Mutations in a nanobody designed against a Seleniivibrio response regulator

The target is a response regulator receiver domain-containing protein from Seleniivibrio.

Target sequence, possibly a single domain of the protein: MRKRVLLIDDEEYFRSSVKIALKREGIQVTDEQDGTDGMRNIMLSMSTGDLYDLIILDIMMPGLTGIDILEFILQNELDIPVIVVTGYMDYDLRFFCSNIKRIKVMEKPFSHDMLVSEVLSMLSGGANER

Starting nanobody (VHH) binder, numbered sequentially along the chain: QVQLQESGGGLVQPGGSLRLSCAASGDVSSISFLGWYRQSPGKQRELVATITSGGKTHHVYSVKGRFTISRENAKNAWYLQMNSLKPEDTGVYYCHALLSGGGDSWGQGTQVTVSS

Here is the predicted structure of the unmutated complex.
Amino acid sequence: MRKRVLLIDDEEYFRSSVKIALKREGIQVTDEQDGTDGMRNIMLSMSTGDLYDLIILDIMMPGLTGIDILEFILQNELDIPVIVVTGYMDYDLRFFCSNIKRIKVMEKPFSHDMLVSEVLSMLSGGANER
Amino acid sequence: QVQLQESGGGLVQPGGSLRLSCAASGDVSSISFLGWYRQSPGKQRELVATITSGGKTHHVYSVKGRFTISRENAKNAWYLQMNSLKPEDTGVYYCHALLSGGGDSWGQGTQVTVSS
Repeated sequence: MRKRVLLIDDEEYFRSSVKIALKREGIQVTDEQDGTDGMRNIMLSMSTGDLYDLIILDIMMPGLTGIDILEFILQNELDIPVIVVTGYMDYDLRFFCSNIKRIKVMEKPFSHDMLVSEVLSMLSGGANER
Repeated sequence: QVQLQESGGGLVQPGGSLRLSCAASGDVSSISFLGWYRQSPGKQRELVATITSGGKTHHVYSVKGRFTISRENAKNAWYLQMNSLKPEDTGVYYCHALLSGGGDSWGQGTQVTVSS
């Protein structure tokens, strides 16, 4: 059925553009501008049992960060593919890449086509493994 | 339906401690996540800590090591132990319950002020 993607990024233009591009591929997108709202959506999906099929996550956000969300995912053994988007590779993400089964890191800048391609690839990879 | 009531806020000096309490009533067994949020003056409400019905906890980076969320099952009560308080911890603290099936409930809030 329709795949559900959660997009957490504080840049409004980026969020709007990615949401449009993914919707053209038949993907349902929920977007949030900060980590607190993003985290609440993850917790809501766990409470209802209707998990997201993929999370696109910015690390550099004010307040609750993408690192907090990655830690939450790992602590709760949440089996959801994650694409981390970052402007600079100034964080050591090796721990998360070693411990989260399906995680990819994409360094900005990249085209929306590149991000859409990666999303589609990860959504297909998850389906093939099950 | 779940009703939440916070208590334990107050004025404290930097380096001090406070213990916030959240008492729950109603359909308490439906709570899948309980969280503490805070709203500092001029800022958006932000998550501080959360605990699952199974007892797993998460504390955000800015309070990790200083704050501890916990639950007392016999009393349908949750706590936020706040140690080594800083002026930036000042704000209104809210208890929030996220229910199985997707409903939620907020408390009314309790003021915490950290000032010399």

All structures and binding effects described here are computed, and only experiments could confirm them.

(1) If F33W is introduced, the predicted verdict for binding is severe impairment. In the starting design, which is the incumbent, Phe33 of CDR1 rests against the target's Met43, Met46 and Phe72, a hydrophobic patch well suited to a phenyl ring. With tryptophan, no reliable binding pose emerges, so contacts cannot show the cause.

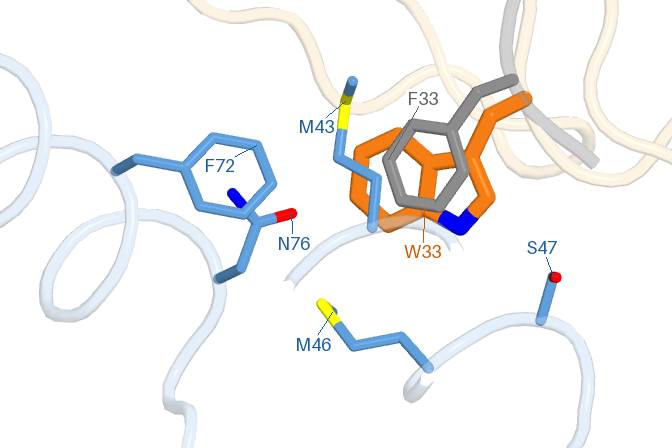
F33W near target Met43, Met46 and Phe72, with the old side chain in gray, the new one in orange and target residues in blue. In every panel, a dashed line is a polar contact in that particular model; some don't hold up in repeat predictions, and the text doesn't count them.

(2) Should the binder carry S32G+S100D, its affinity is expected to fall. Ser32 in CDR1 hydrogen-bonds to the target's Ser47, whereas glycine has no hydroxyl and makes no lasting contact. Position 100 in CDR3 only grazes that target serine as either residue. The lost bond is a plausible cause, but the added charge may also contribute.

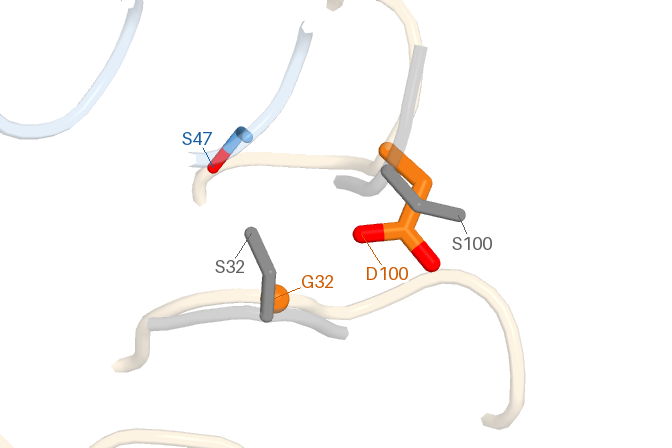
S32G+S100D with target Ser47.

(3) The binder is altered by G101L, and its modelled grip is greatly loosened. Gly101 in CDR3 forms a backbone-to-backbone hydrogen bond with the target's Ser47, while leucine merely brushes target Thr48. Glycine permits backbone shapes that other residues disfavor, so the loop may shift, although one missing bond need not explain so large an effect.

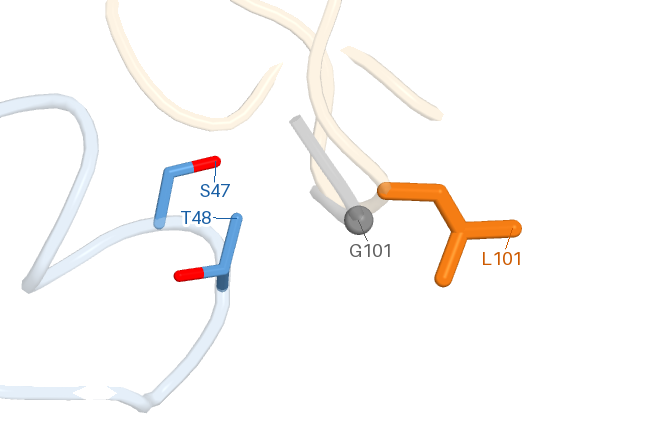
G101L with target Ser47 and Thr48.

(4) With L98V, the predicted verdict is impairment. Leu98 in CDR3 lies against the target's Met43, Leu44 and Ser47, and the shorter valine reaches only the first two. The binder's Ser32 also loses its bond to target Ser47. Binder His96 gains packing on target Arg40, and the binder's Leu99 backbone bonds to target Ser47, but these apparently do not make up for the smaller side chain.

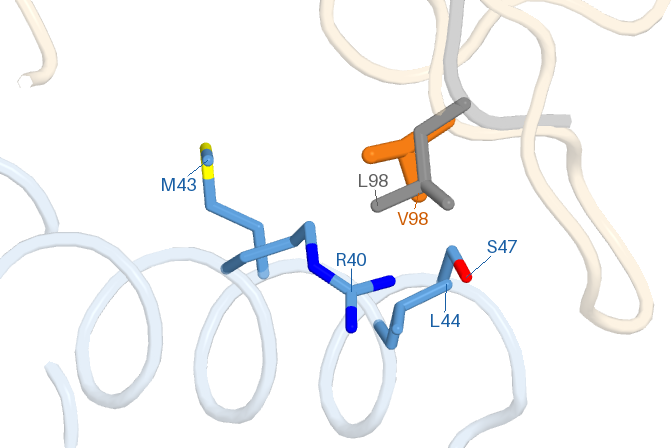
L98V with target Met43, Leu44 and Ser47.

(5) Should the binder carry S32L, its computed affinity falls steeply. Leucine cannot reproduce the hydrogen bond from the binder's Ser32 to the target's Ser47, and the candidate adopts no dependable pose. Its bulk may be hard to accommodate here, though without a pose this is conjecture.

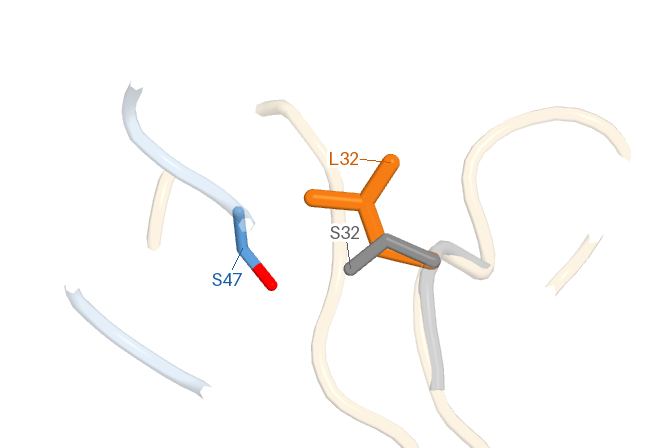
S32L laid onto the earlier design's pose, beside target Ser47.

(6) The binder is altered by H58F, and its predicted grip is tightened. His58 in CDR2 packs against the target's Asp68 and Phe72 and hydrogen-bonds to its Gln75. Phenylalanine gives up that bond but extends the packing to target Met39 and Glu71, and the binder's Thr57 backbone now bonds to Gln75. A larger, nonpolar ring probably suits the methionine and aromatic surface better. The gain comes despite losing the salt bridge from binder Lys64 to target Glu71 and the bond from binder Gly101 to target Ser47. This candidate becomes the incumbent.

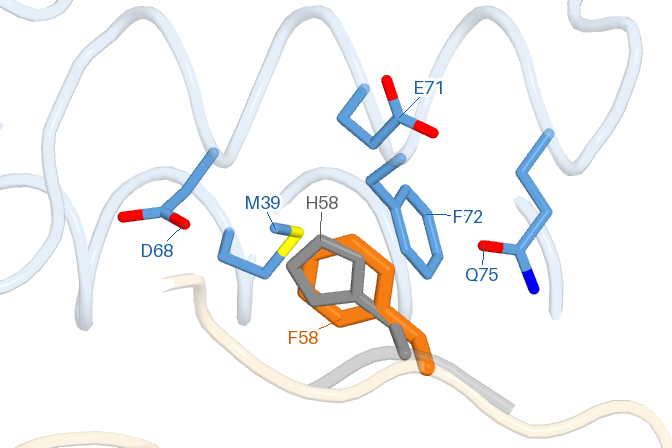
H58F among target Met39, Asp68, Glu71, Phe72 and Gln75.

(7) If D104E is introduced, the computed verdict is improvement. Aspartate and glutamate at this CDR3 position both form a salt bridge with the target's Arg40, so the contacts alone do not explain the difference. Glutamate's extra methylene may let the charges meet with less strain. D104E joins H58F in the incumbent.

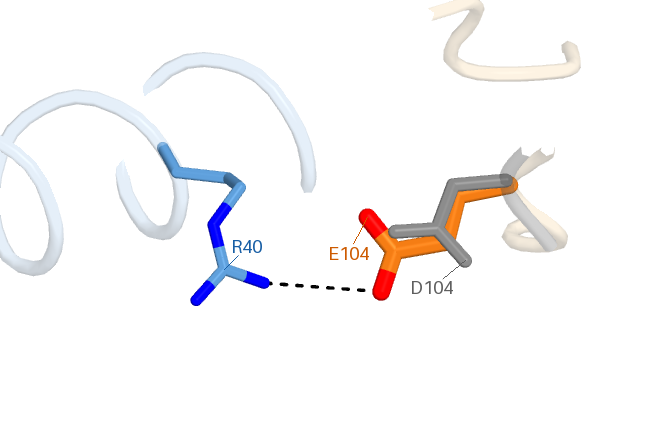
D104E with target Arg40.

(8) Should the binder carry F33Y, its affinity is predicted to fall. Tyrosine keeps the target's Met43 and Met46 but trades its Phe72 for Ser47, and the binder's Ser32 loses its hydrogen bond to that serine. The added hydroxyl may push the ring off part of the hydrophobic patch. Phe33 stays.

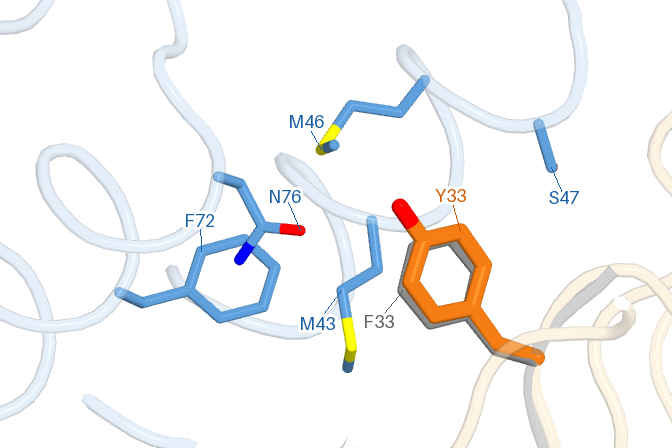
F33Y with target Met43, Met46, Ser47 and Phe72.

(9) The binder is altered by G101S, and its modelled grip stays much as it was. In this incumbent, Gly101 only skims the target's Thr48, and serine does the same, so there is little to lose at this position. The bond from binder Ser32 to target Ser47 disappears without evident cost. The mutation is not kept.

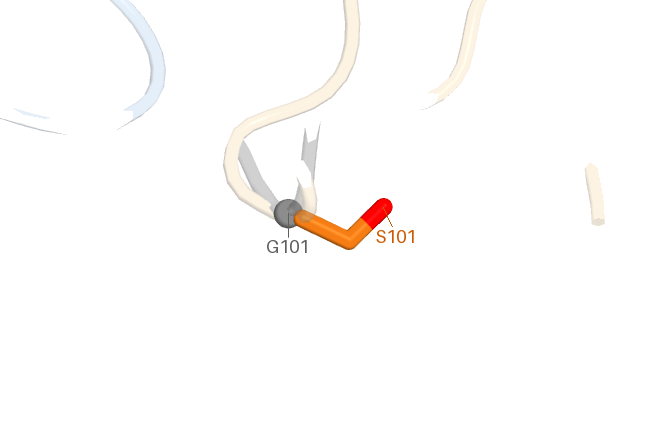
G101S, with no target residue close enough to be drawn.

(10) With F58Y+L98F, the predicted verdict is impairment. The binder's Tyr58 still packs on target Met39, Glu71 and Phe72, and now hydrogen-bonds to the backbone of target Asp68. Its Phe98 adds target Arg40 to Met43 and Leu44. In the framework, however, Tyr37 and Leu47 lose their contacts with target Thr36, and Leu47 also leaves target Leu64. The larger side chains may tilt the binder, but neither can be singled out. Both are dropped.

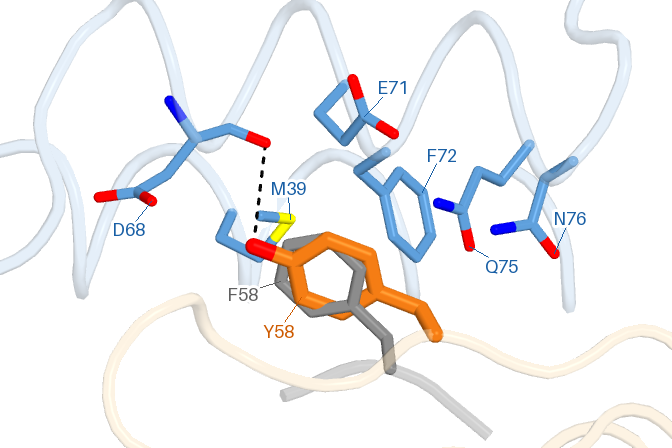
F58Y with target Met39, Asp68, Glu71 and Phe72.

(11) Should the binder carry F33L, its affinity is expected to decline. Leucine touches the target's Met43 and Met46 but not its Phe72. The binder's Tyr37 and Leu47 release target Thr36, and its Thr50 releases target Met43. New salt bridges, from binder Lys56 to target Glu77 and binder Lys64 to target Glu71, do not compensate. Without the ring, the binder seems to settle in a less favorable position.

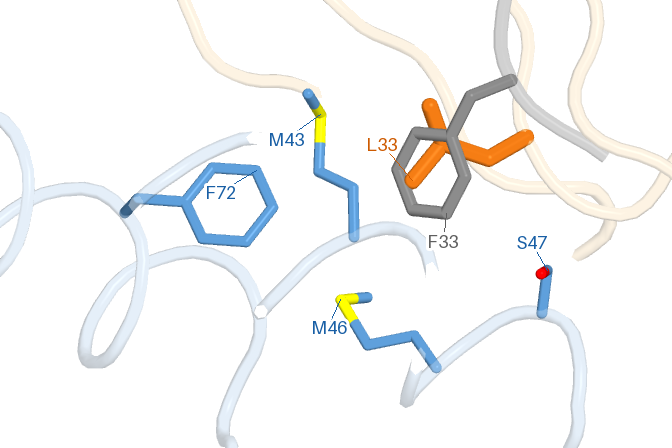
F33L with target Met43, Met46 and Phe72.

(12) The binder is altered by H96F, and its computed grip is loosened. His96 in CDR3 lies against the target's Arg40, whereas phenylalanine finds no stable partner. Binder Leu47 loses its backbone bond to target Thr36, and binder Lys56 exchanges a bond to the backbone of target Gln75 for a salt bridge with Glu77. The smaller, polar histidine may suit this charged neighborhood better, and it is retained.

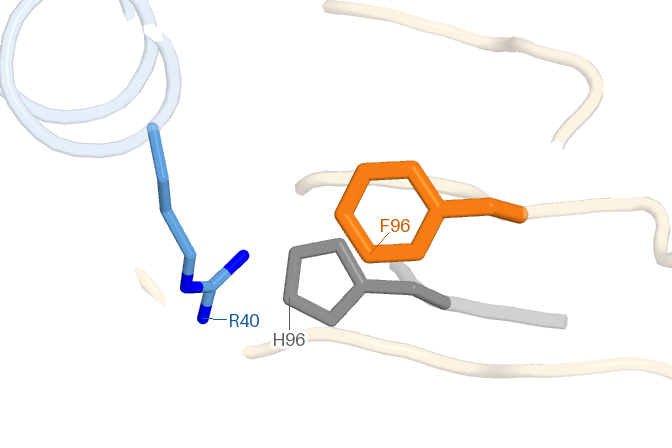
H96F with target Arg40.

(13) If F33L+G101L is introduced, the predicted verdict is severe impairment. The binder's Leu33 holds only target Met43, and its Leu101 has no persistent contact. The two lysine salt bridges of candidate 11 return, while the framework lets go of target Thr36 and Leu64. The decline exceeds that of F33L alone on the same incumbent, suggesting that Leu101 adds a penalty in this setting.

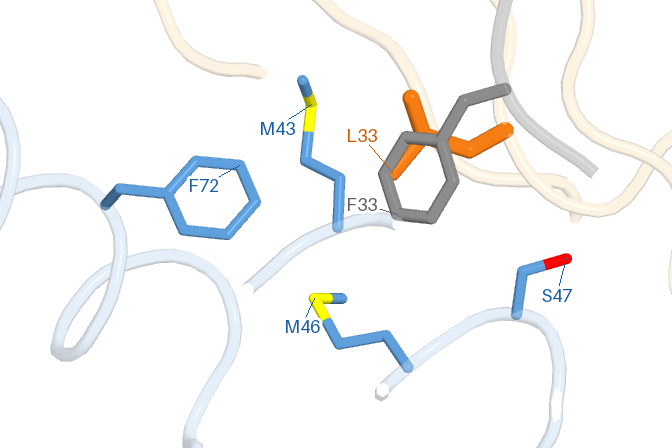
F33L with target Met43, Met46 and Phe72.

(14) Should the binder carry T52N+L98I, its predicted affinity rises. Thr52 in CDR2 has no regular partner, and asparagine just reaches the target's Asn76. Isoleucine at binder position 98 packs on target Met43 and Leu44, as leucine does. Nearby, binder Gly101 regains its backbone bond to target Ser47 and binder Glu104 gains packing on target Leu44, while binder Ser32 stops packing on Ser47. Isoleucine may seat CDR3 better, but the credit cannot be divided between the mutations. Both enter the incumbent.

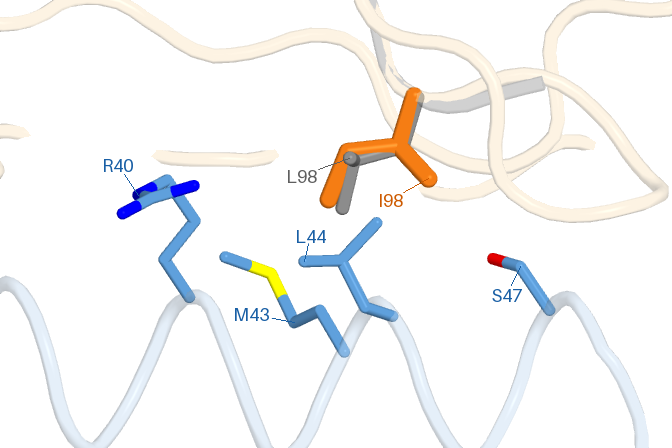
L98I with target Arg40, Met43, Leu44 and Ser47.

(15) The binder is altered by F33W+S100A, and its modelled grip is essentially unchanged. Tryptophan covers the target's Met43, Met46 and Phe72 just as phenylalanine does, and alanine, like serine, scarcely meets target Ser47. Unlike in candidate 1, the larger ring is tolerated, perhaps because of the accumulated mutations or S100A. Neither mutation is adopted.

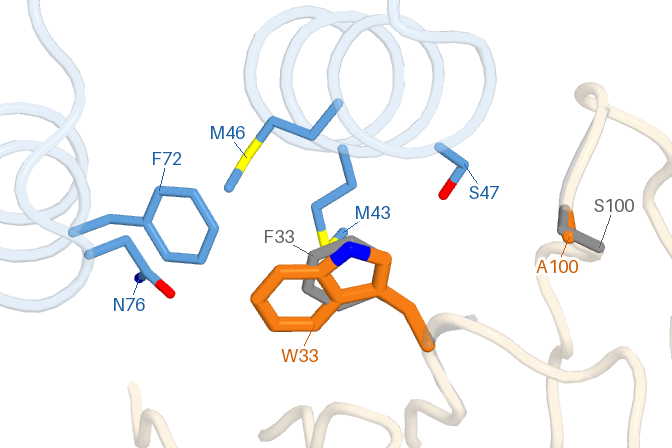
F33W+S100A with target Met43, Met46, Ser47 and Phe72.

(16) With S32A+G101L, the predicted verdict is no appreciable change. The binder's Ala32 packs on target Ser47 in place of a hydrogen bond. Its Leu101 forfeits the backbone bond to that serine and only brushes target Thr48, and its Phe33 loses target Phe72. A new bond from the binder's Leu99 backbone to target Ser47 may offset these losses. The cost of G101L thus appears to depend on the surrounding sequence. The incumbent stands.

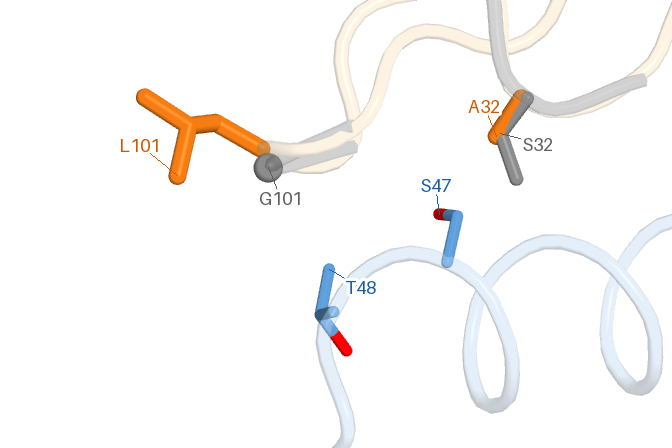
S32A+G101L with target Ser47 and Thr48.

(17) Should the binder carry K56N+L99N, its affinity is expected to hold about steady. Asparagine at CDR2 position 56 preserves lysine's hydrogen bond to the backbone of target Gln75, suggesting that a positive charge is unnecessary there. Position 99 in CDR3 has only marginal contact with target Ser47 as either residue. Neither mutation is carried forward.

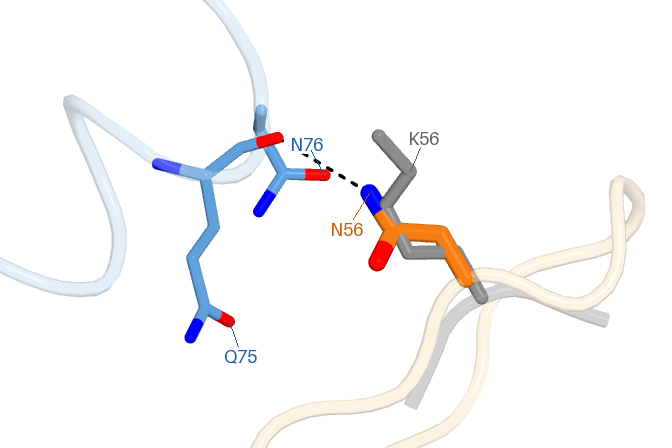
K56N with target Gln75 and Asn76.

The best design overall is candidate 14, which carries T52N+H58F+L98I+D104E and is predicted to bind far better than the starting nanobody, with a confidently modelled interface.

Final binder sequence: QVQLQESGGGLVQPGGSLRLSCAASGDVSSISFLGWYRQSPGKQRELVATINSGGKTFHVYSVKGRFTISRENAKNAWYLQMNSLKPEDTGVYYCHAILSGGGESWGQGTQVTVSS

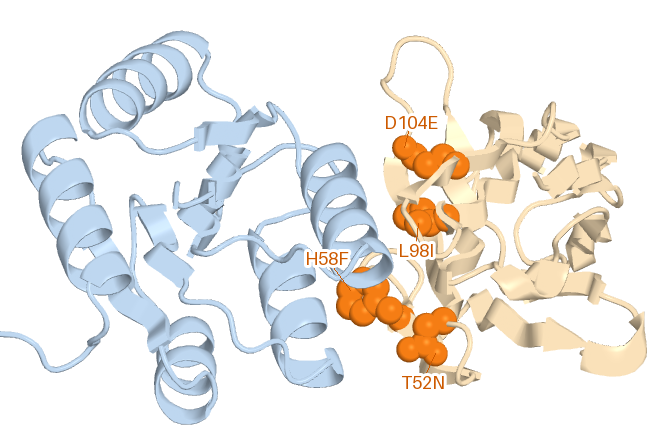
The final complex, with the target in pale blue, the binder in pale orange and the side chains that differ from the start as orange spheres.

The predictions favor a binder that covers the target's helical surface around Met39, Met43, Leu44, Met46 and Phe72 with well-fitted nonpolar side chains. Phenylalanine suits binder positions 33 and 58, and isoleucine, introduced together with Asn52, suits position 98. Around this core, they favor binder Glu104 and His96 facing target Arg40, a small residue at binder position 32 beside target Ser47, and a CDR3 backbone able to bond to that serine. The binder's framework also contributes: Tyr37, Leu47 and Val60 cover target Thr36 and Leu64, and the Tyr61 backbone bonds to target Asp68. Binder positions 56, 99 and 100 appear more permissive.

The predictions disfavor leucine at binder position 32, leucine or tyrosine at 33, phenylalanine at 96 and valine at 98. Tryptophan at 33 and leucine at 101 are risky, being at best neutral and at worst associated with a large predicted loss. Extra lysine salt bridges offer no rescue when hydrophobic packing and framework contacts are given up.